User: How does this minibinder sit on its target, a bacterial 3-hydroxy-D-aspartate aldolase?

Target: MTAPRPASVGMSIDEVDTPCLLVDLDAFERNVATVARFVAETGVRLRAHAKTHKSADIAAYQIEKGGAVGVCCQKVSEAEALVDGGIRDVLVSNQVVAPLKIDRLAALAKRARIIVCVDDAANVADLSAAAAKHGATIECLVEIDVGQDRCGVEPGADAVALAQKIAASPDLKFAGLQAYHGRAQHIRDYALRKAHIDFAIAATKQTLSQLYHAGIECGIVAGAGTGTFRFEGASGIYNELQCGSYVFMDADYQRVKGANGEGISDFDNALFVLTSVMSKTRPGKAVCDAGLKAQSVDSGMPVVFGRDDLRYVKCSDEHGVIEDPGNTLKLNDKLKLVPGHCDPTVNLYDWYVAVRGGRVEAVWPVTARGRVA

Starting design: SNKYSKAEKEEFREDIAIQLRILARQRKKATDRVAESRAEGGEENEKKIEELTEMFNELARLVTKHVNSLRAKL

Here is the predicted structure of the unmutated complex.
């Protein structure tokens, strides 16, 4: 069941109805090019994380033009949507342990290269049995806990033991390590963020040394996100980066500091909720049509793009309150809101409206919208 | 108390707890690795112990600074 398209190619942004999930194509393309240049210069691989955008169109662009060898996602249902959309090399950067999900993953491995993370020997056995049942090969990364305190075995001997079990398992392939420090991504202080990643690199290096001495080749050493990728990518230890948010950015990432103590300057905001002023009855205040249901506020309120004089201060289900001390806003004025957090905001929409130079150039489905299982 | 909302202060408390828990785990990992390297012995392993110890001490210093900054906001 397909929702109607929210815009037509050729429309002016002024004609697009609101709230609308908007992509600035020039900014998006610059963001993609920045990471593509980094991986070309360093020789590491990119496995772009599709959990941010949930779009087969964007994933294909990242592979074709963005230097990506494939994509990550977090759930089997996301992987299924991406493979249906033509993507052929997918890491489910998560543990998949439920019997029905393992069966679906193994079936999917007949249609695409499928990699999954493991941290438990019983899960390895279950994956092996399902791969054998389907006549498929599933590749596995052993996840090590490098500081996130979420999933993964301890670095070192525990990881080697799992790698050995994978290597001995029919229809599985030990593909390498997952060493992602997710809690580091949004640490605002540059030195603290770097120190967390330096320790992750050291733990990963030690695990690689132990794999080497056990005679086990480790082709993938994967991790990194948008907040840290320059550290892992320059380490000589990580060889596959998993950045996702970089394509769009959000207000949460705007608060992350670079080496100079100012915000990260590598990327531009490319994702917006386009909104309209719907009420203006008091001096210094306006109400827009993008409330809580049009964006995620879990990482703070959105920021009004290009308008330092305006502040989005609170919302209810269908309304956003904007402070406008200069009384600059009128009914039907359109504003671009930078979401507080892009990933959950994207999941609220059926379509992207992609614009260049104030005109709609493309309308893309959010291919994996709602795929949370 | 007036500068930050109740929700923001709860986020600060969560971040403090997470950082201290991660630091405690990293201390244990560093201690275990030092013990392994010491048991193996040799000049190369003594350098590894020194490097790991310094790296952990810097992480601990920065976590402590961050935690103290968050505590001041409560």
């Amino acid at each position: 069941m397909t929702a109607p398209r929210p815009a037509s190619v050729g429309m002016s942004i002024d004609e697009v109805d609101t709230p609308c999930l908007l992509v600035d194509l020039d900014a998006f393309e610059r963001n993609v090019a920045t990471v593509a240049r980094f991986v070309a210069e360093t020789g590491v691989r990119l496995r772009a994380h599709a959990k941010t955008h949930k779009s087969a169109d964007i994933a294909a662009y990242q592979i074709e033009k963005g230097g990506a060898v494939g994509v990550c996602c977090q759930k089997v249902s996301e992987a299924e949507a991406l493979v249906d959309g033509g993507i052929r090399d997918v890491l489910v950067s998560n543990q998949v342990v439920a019997p029905l999900k393992i069966d679906r993953l193994a079936a999917l491995a007949k249609r695409a290269r499928i990699i999954v993370c493991v941290d438990d020997a019983a899960n390895v056995a279950d994956l092996s049995a399902a791969a054998a049942k389907h006549g498929a090969t599933i590749e596995c990364l052993v996840e090590i806990d490098v500081g996130q305190d979420r999933c993964g075995v301890e670095p070192g001997a525990d990881a080697v033991a799992l790698a050995q079990k994978i290597a001995a398992s029919p229809d599985l392939k030990f593909a390498g390590l997952q060493a992602y420090h997710g809690r580091a991504q949004h640490i605002r202080d540059y030195a603290l963020r770097k120190a967390h990643i330096d320790f992750a690199i050291a733990a990963t290096k030690q695990t690689l040394s132990q794999l080497y001495h056990a005679g086990i080749e480790c082709g993938i050493v994967a991790g990194a996100g948008t907040g840290t990728f320059r550290f892992e990518g320059a380490s000589g230890i990580y060889n596959e980066l998993q950045c996702g948010s970089y394509v769009f950015m959000d207000a949460d990432y705007q608060r992350v500091k670079g080496a100079n103590g100012e915000g990260i300057s590598d990327f531009d905001n490319a994702l917006f909720v386009l909104t309209s002023v719907m009420s203006k009855t008091r001096p210094g205040k306006a109400v827009c049509d993008a409330g809580l249901k049009a964006q995620s506020v879990d990482s703070g309120m959105p920021v009004v793009f290009g308008r330092d004089d305006l502040r989005y201060v609170k919302c209810s289900d269908e309304h956003g309150v904007i402070e406008d001390p200069g009384n600059t806003l009128k009914l039907n004025d359109k504003l671009k809101l930078v979401p507080g957090h892009c990933d959950p905001t994207v999941n609220l929409y059926d379509w992207y409206v992609a614009v260049r130079g104030g005109r709609v150039e493309a309308v893309w489905p959010v291919t994996a919208r709602g795929r949370v299982a | 108390s007036n500068k930050y909302s109740k929700a923001e202060k709860e986020e600060f408390r969560e971040d403090i707890a997470i950082q201290l828990r991660i630091l405690a785990r990293q201390r244990k990992k560093a201690t275990d690795r030092v013990a392994e390297s010491r048991a193996e012995g040799g000049e190369e392993n003594e350098k590894k112990i020194e490097e790991l110890t310094e790296m952990f001490n810097e992480l601990a210093r920065l976590v402590t600074k961050h935690v103290n900054s968050l505590r001041a906001k409560l």

Reply: The 74-residue binder uses two helices. On helix 1, R21, R25 and K29 reach the target's acidic loop residues D145, D149 and E154, while Q19 and I22 meet target H196. Helix 2 lays M55, F56, L59, L62 and H66 along the target's helical surface from A191 to A202. All structures and binding verdicts here come from computation, not experiment.

Each step is compared with the parent sequence, meaning the best design so far.

User: What does E50→K do?

Reply: Binder E50, on helix 2, has no lasting contact with the target. The charge reversal is predicted to be harmless, and the parent sequence stays. K50 finds no partner either, which probably explains the tolerance.

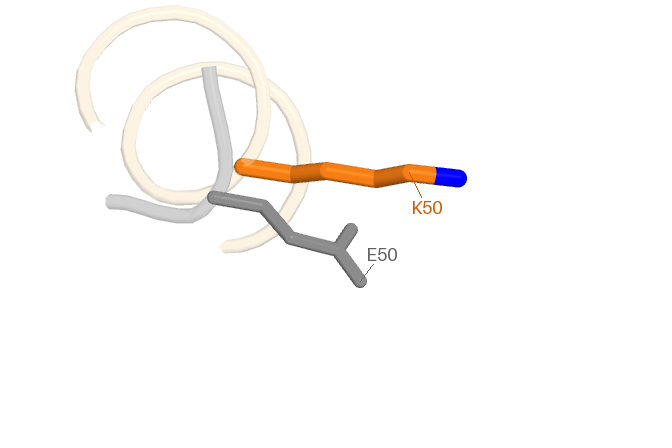
E50→K, old side chain gray and new orange, with no target residue (blue in close-ups) near enough to draw. Only one of the repeated predictions is pictured each time, with dashes for its possible hydrogen bonds; the description keeps to bonds found in a majority of the models.

User: And Q19→L?

Reply: Q19, on helix 1, hydrogen-bonds to target H196. Predicted binding is far weaker with leucine, and the binder cannot be placed reliably. Leucine is similar in size but lacks the amide, so the lost hydrogen bond is a likely cause.

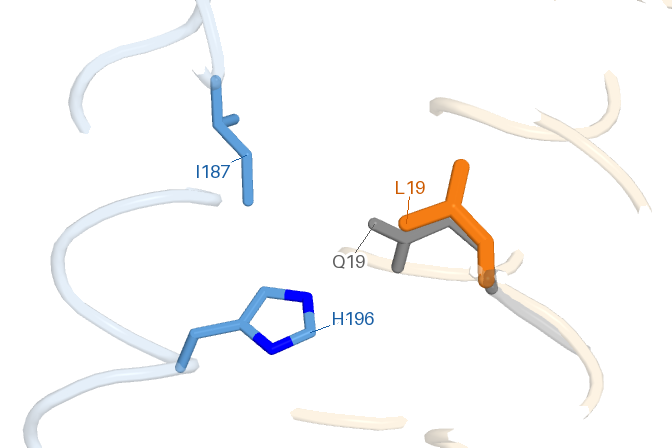
Q19→L laid onto the parent's pose, beside target I187 and H196.

User: What about H66→F?

Reply: H66, on helix 2, rests against target L192. This variant is inferior by the score. F66 still touches L192, while binder R21 now lies near the like-charged target R183. Neither observation clearly explains the decline.

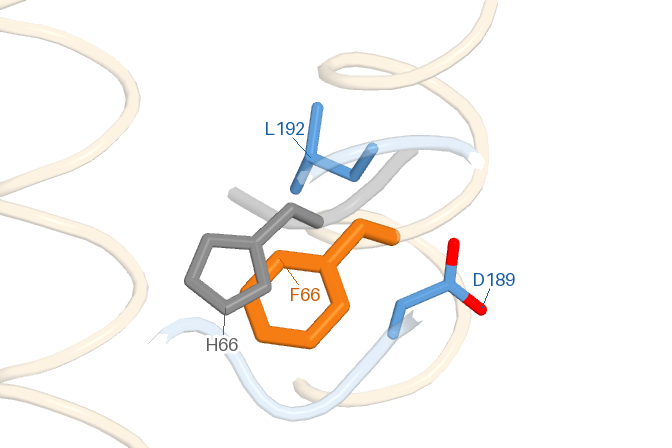
H66→F with target D189 and L192.

User: How does V63→D fare?

Reply: V63, also on helix 2, only grazes target L192 and H196. Predicted affinity decreases sharply, and no dependable binding arrangement emerges. Aspartate may be costly to shield from water here, and it is also a poor helix former.

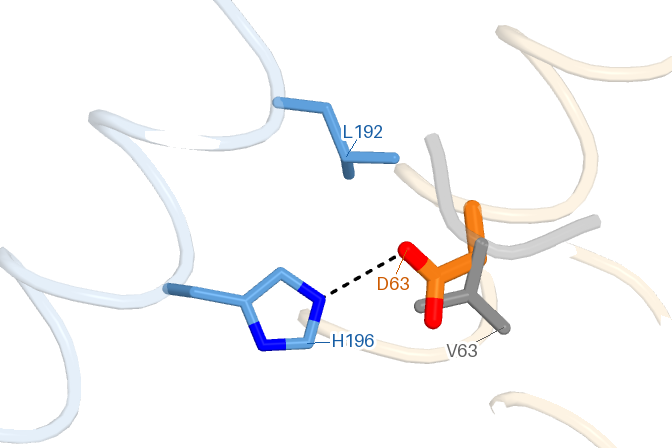
V63→D with target L192 and H196.

User: What happens with L59→E?

Reply: L59, one turn earlier, sits against target A195 and H196. The mutation is predicted to destabilize the complex severely, leaving the binder's placement uncertain. It probably replaces useful hydrophobic packing with a partly buried charge.

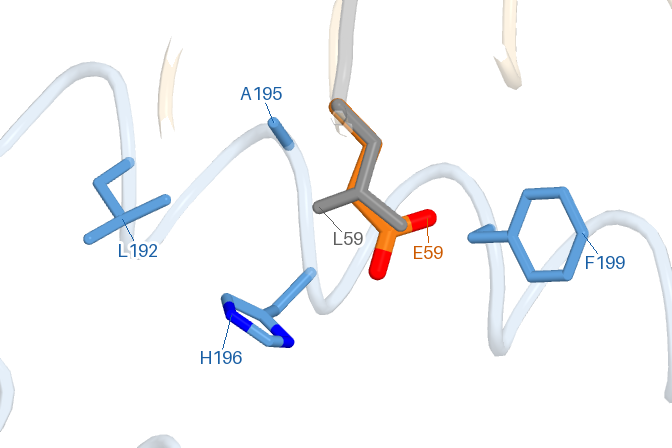
L59→E laid onto the parent's pose, among target L192, A195, H196 and F199.

User: And E11→N?

Reply: E11, early in helix 1, makes no consistent target contact. Predicted binding is essentially unchanged, so E11 stays. Asparagine also goes unpartnered, suggesting that the interface depends little on this charge.

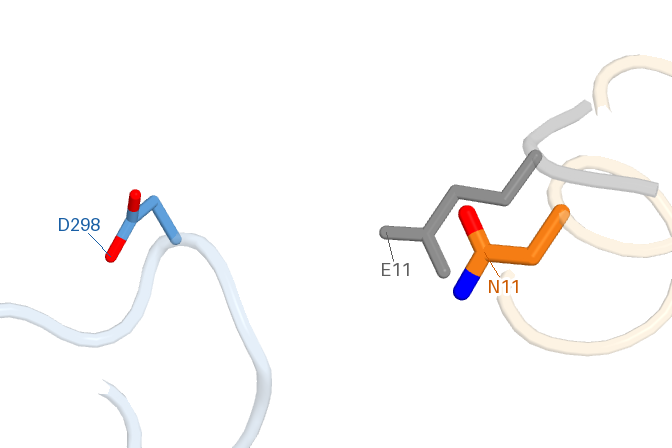
E11→N with target D298.

User: What does R21→K do?

Reply: Binder R21 forms a salt bridge with target D149. The two versions are about level by the score, and arginine is retained. K21 keeps the bridge and lies against D149, so either positive side chain appears to serve.

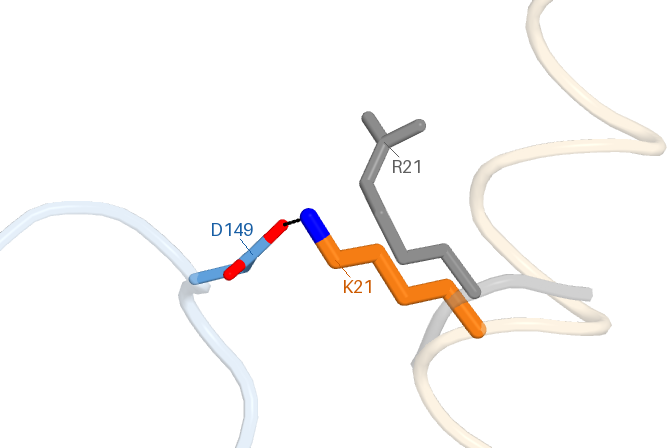
R21→K with target D149.

User: How about Q19→K?

Reply: This again replaces the glutamine that hydrogen-bonds to target H196. It is predicted to be very harmful, with no trustworthy placement of the binder. Lysine can donate hydrogen bonds, but it is longer, charged and unable to accept them. Together with leucine, it suggests that this site prefers a neutral polar group with glutamine's reach.

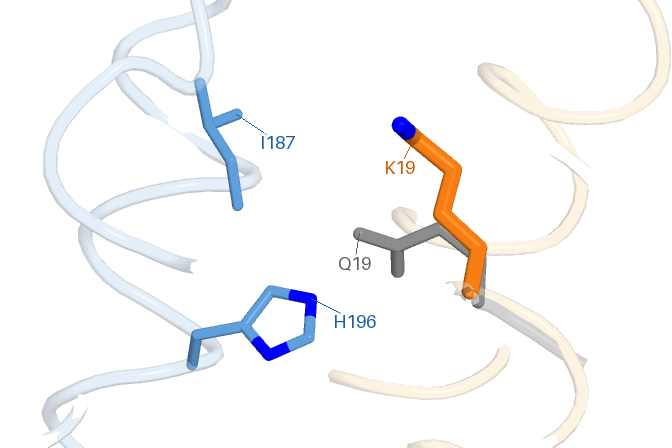
Q19→K laid onto the parent's pose, near target I187 and H196.

User: What happens with K29→F?

Reply: K29, on helix 1, forms salt bridges with target D145 and E154 and a hydrogen bond to the D145 backbone. Predicted affinity increases greatly, and this variant becomes the parent sequence.

F29 trades those polar links for packing against target P155, F199 and A203. Exposed salt bridges compete with water and often yield little net stability, so covering this nonpolar patch with a ring is plausibly worth more. Binder R21 again approaches target R183, so that proximity need not spoil a design.

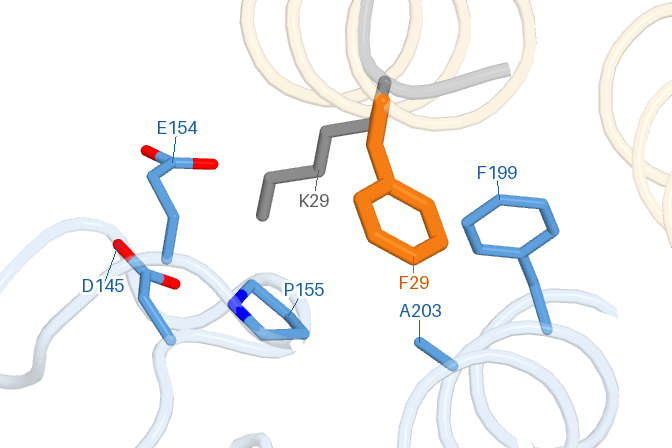
K29→F with target D145, E154, P155, F199 and A203.

User: And R33→L?

Reply: In the new parent sequence, binder R33 both touches and hydrogen-bonds to target Q206. Predicted binding is weaker, so R33 stays. Leucine still reaches Q206 but cannot form the hydrogen bond, and a hydrocarbon probably suits this polar neighbor less well.

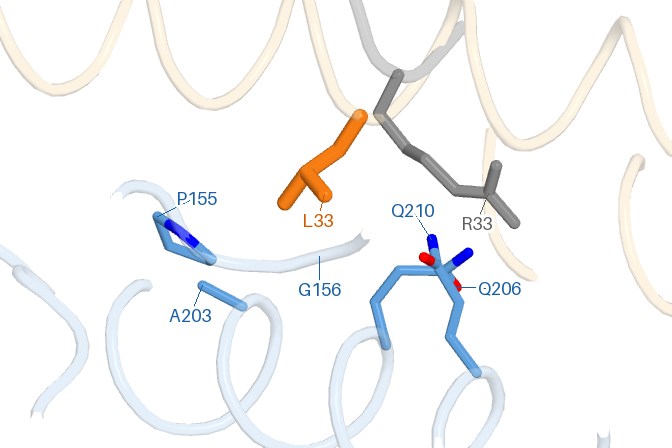
R33→L with target P155, G156, A203, Q206 and Q210.

User: What about I18→Y?

Reply: I18, on helix 1, leans on target R183. The mutation is predicted to be helpful, and it joins F29 in the parent sequence.

Y18 keeps the R183 contact, extends to target H196 and hydrogen-bonds to the backbone of target G147. A broad ring tipped with a hydroxyl seems well suited to spanning helix and loop. Elsewhere, binder F29 picks up target A202, while I22 loses its contact with R183, and Q26 and R33 lose their hydrogen bonds to target V146 and Q206. The gains apparently outweigh those losses.

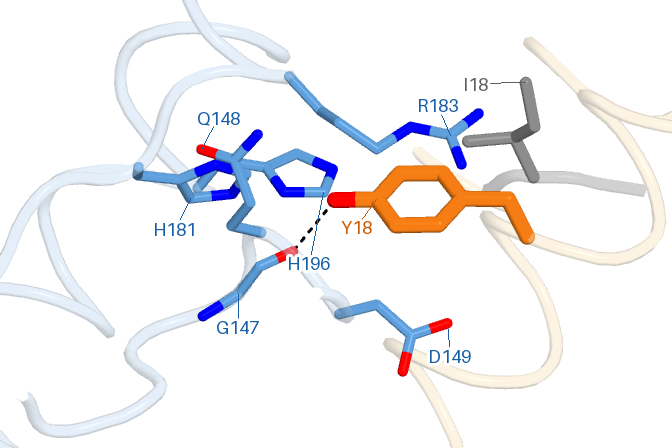
I18→Y with target G147, R183, H196 and their neighbors.

User: How does E14→Q fare?

Reply: E14, on helix 1, forms a salt bridge with target R183 in the current parent sequence. Predicted affinity holds about steady, and the mutation is not carried forward. Q14 has no persistent target contact, so the bridge seems to contribute little.

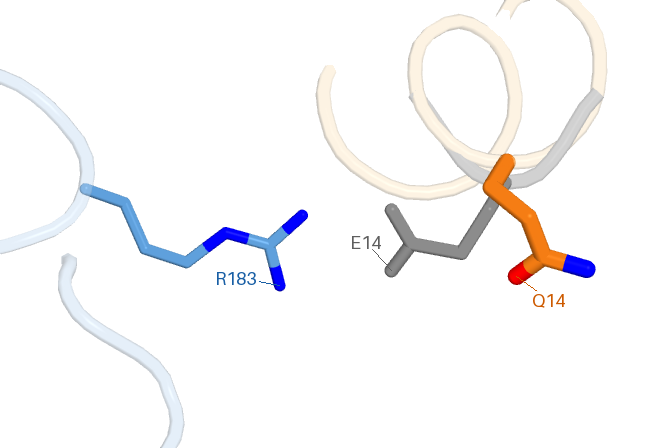
E14→Q with target R183.

User: What does Y18→G do?

Reply: It removes the binder side chain that touches target R183 and H196 and bonds to the G147 backbone. The result is far inferior by the score.

G18 makes no lasting contact. Other contacts shift, with binder R25 gaining a salt bridge to target D149, and F29 and M55 both leaving target A202. Lost packing is a likely cause, and glycine's flexibility may also loosen helix 1.

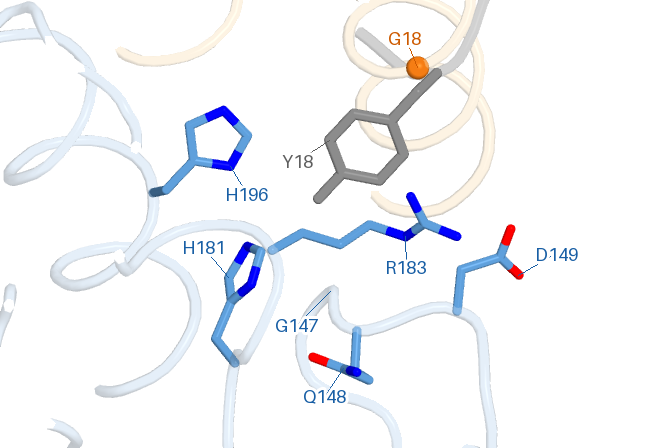
Y18→G with target G147, R183, H196 and nearby residues.

User: And M55→S?

Reply: M55, on helix 2, lies across target D198, F199 and A202. This step is predicted to be harmless, though with no gain, so methionine remains.

S55 touches only F199. Among other shifts, binder R25 gains a salt bridge to target D149 and Q26 regains its bond to the V146 backbone, while I22 leaves target H196. These changes may balance out, or methionine's extra contacts may simply matter little.

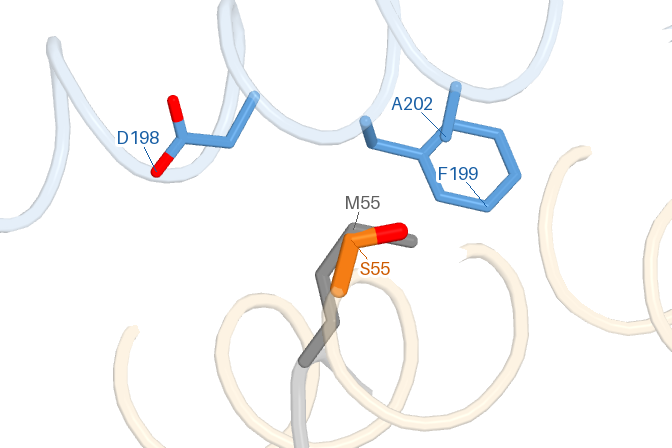
M55→S with target D198, F199 and A202.

User: What about Y18→D?

Reply: Here aspartate replaces the tyrosine linking target G147, R183 and H196. Predicted affinity decreases, and Y18 is kept.

D18 forms a salt bridge with R183 but reaches neither G147 nor H196. That bridge may be why the loss is milder than with glycine, yet a matching charge does not appear to replace the ring's packing and hydrogen bond.

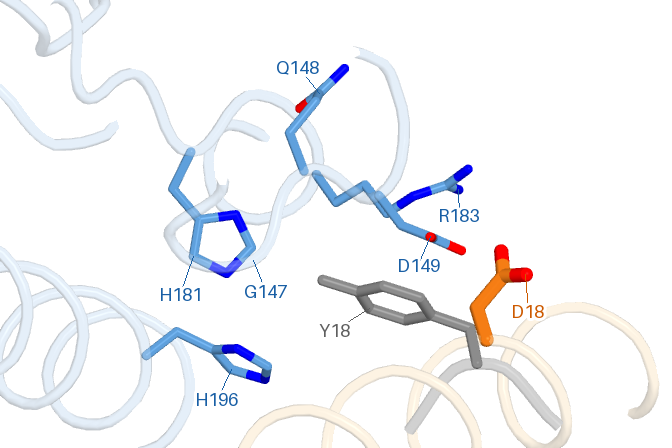
Y18→D with target G147, R183, H196 and surrounding residues.

User: Which design ranks highest overall?

Reply: The one carrying K29→F and I18→Y. It is far superior to the start by the score, and its interface is predicted with confidence.

Final design: SNKYSKAEKEEFREDIAYQLRILARQRKFATDRVAESRAEGGEENEKKIEELTEMFNELARLVTKHVNSLRAKL

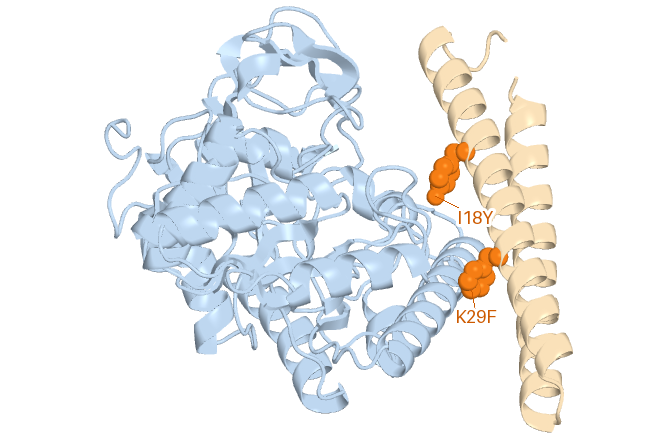
The whole final complex, target pale blue and binder pale orange, with side chains that differ from the start as orange spheres.

User: What does this target want from a binder?

Reply: The predictions favor two aromatic anchors on helix 1: phenylalanine at 29, against the target's nonpolar patch around F199 and A203, and tyrosine at 18, spanning target R183, H196 and the G147 backbone. They also favor glutamine at 19 as a partner for H196, and the nonpolar L59 and V63 on helix 2. Arginine is preferred to leucine at 33, and histidine to phenylalanine at 66, while either arginine or lysine at 21 can pair with target D149.

Binder positions 11, 14, 50 and 55 each tolerate the one substitution tried. The changes predicted to cost most are acidic residues at 59 or 63, leucine or lysine at 19, and glycine at 18. Aspartate at 18 and lysine at 29 are also best avoided, since at both positions the predictions prefer a well-placed ring to a salt bridge.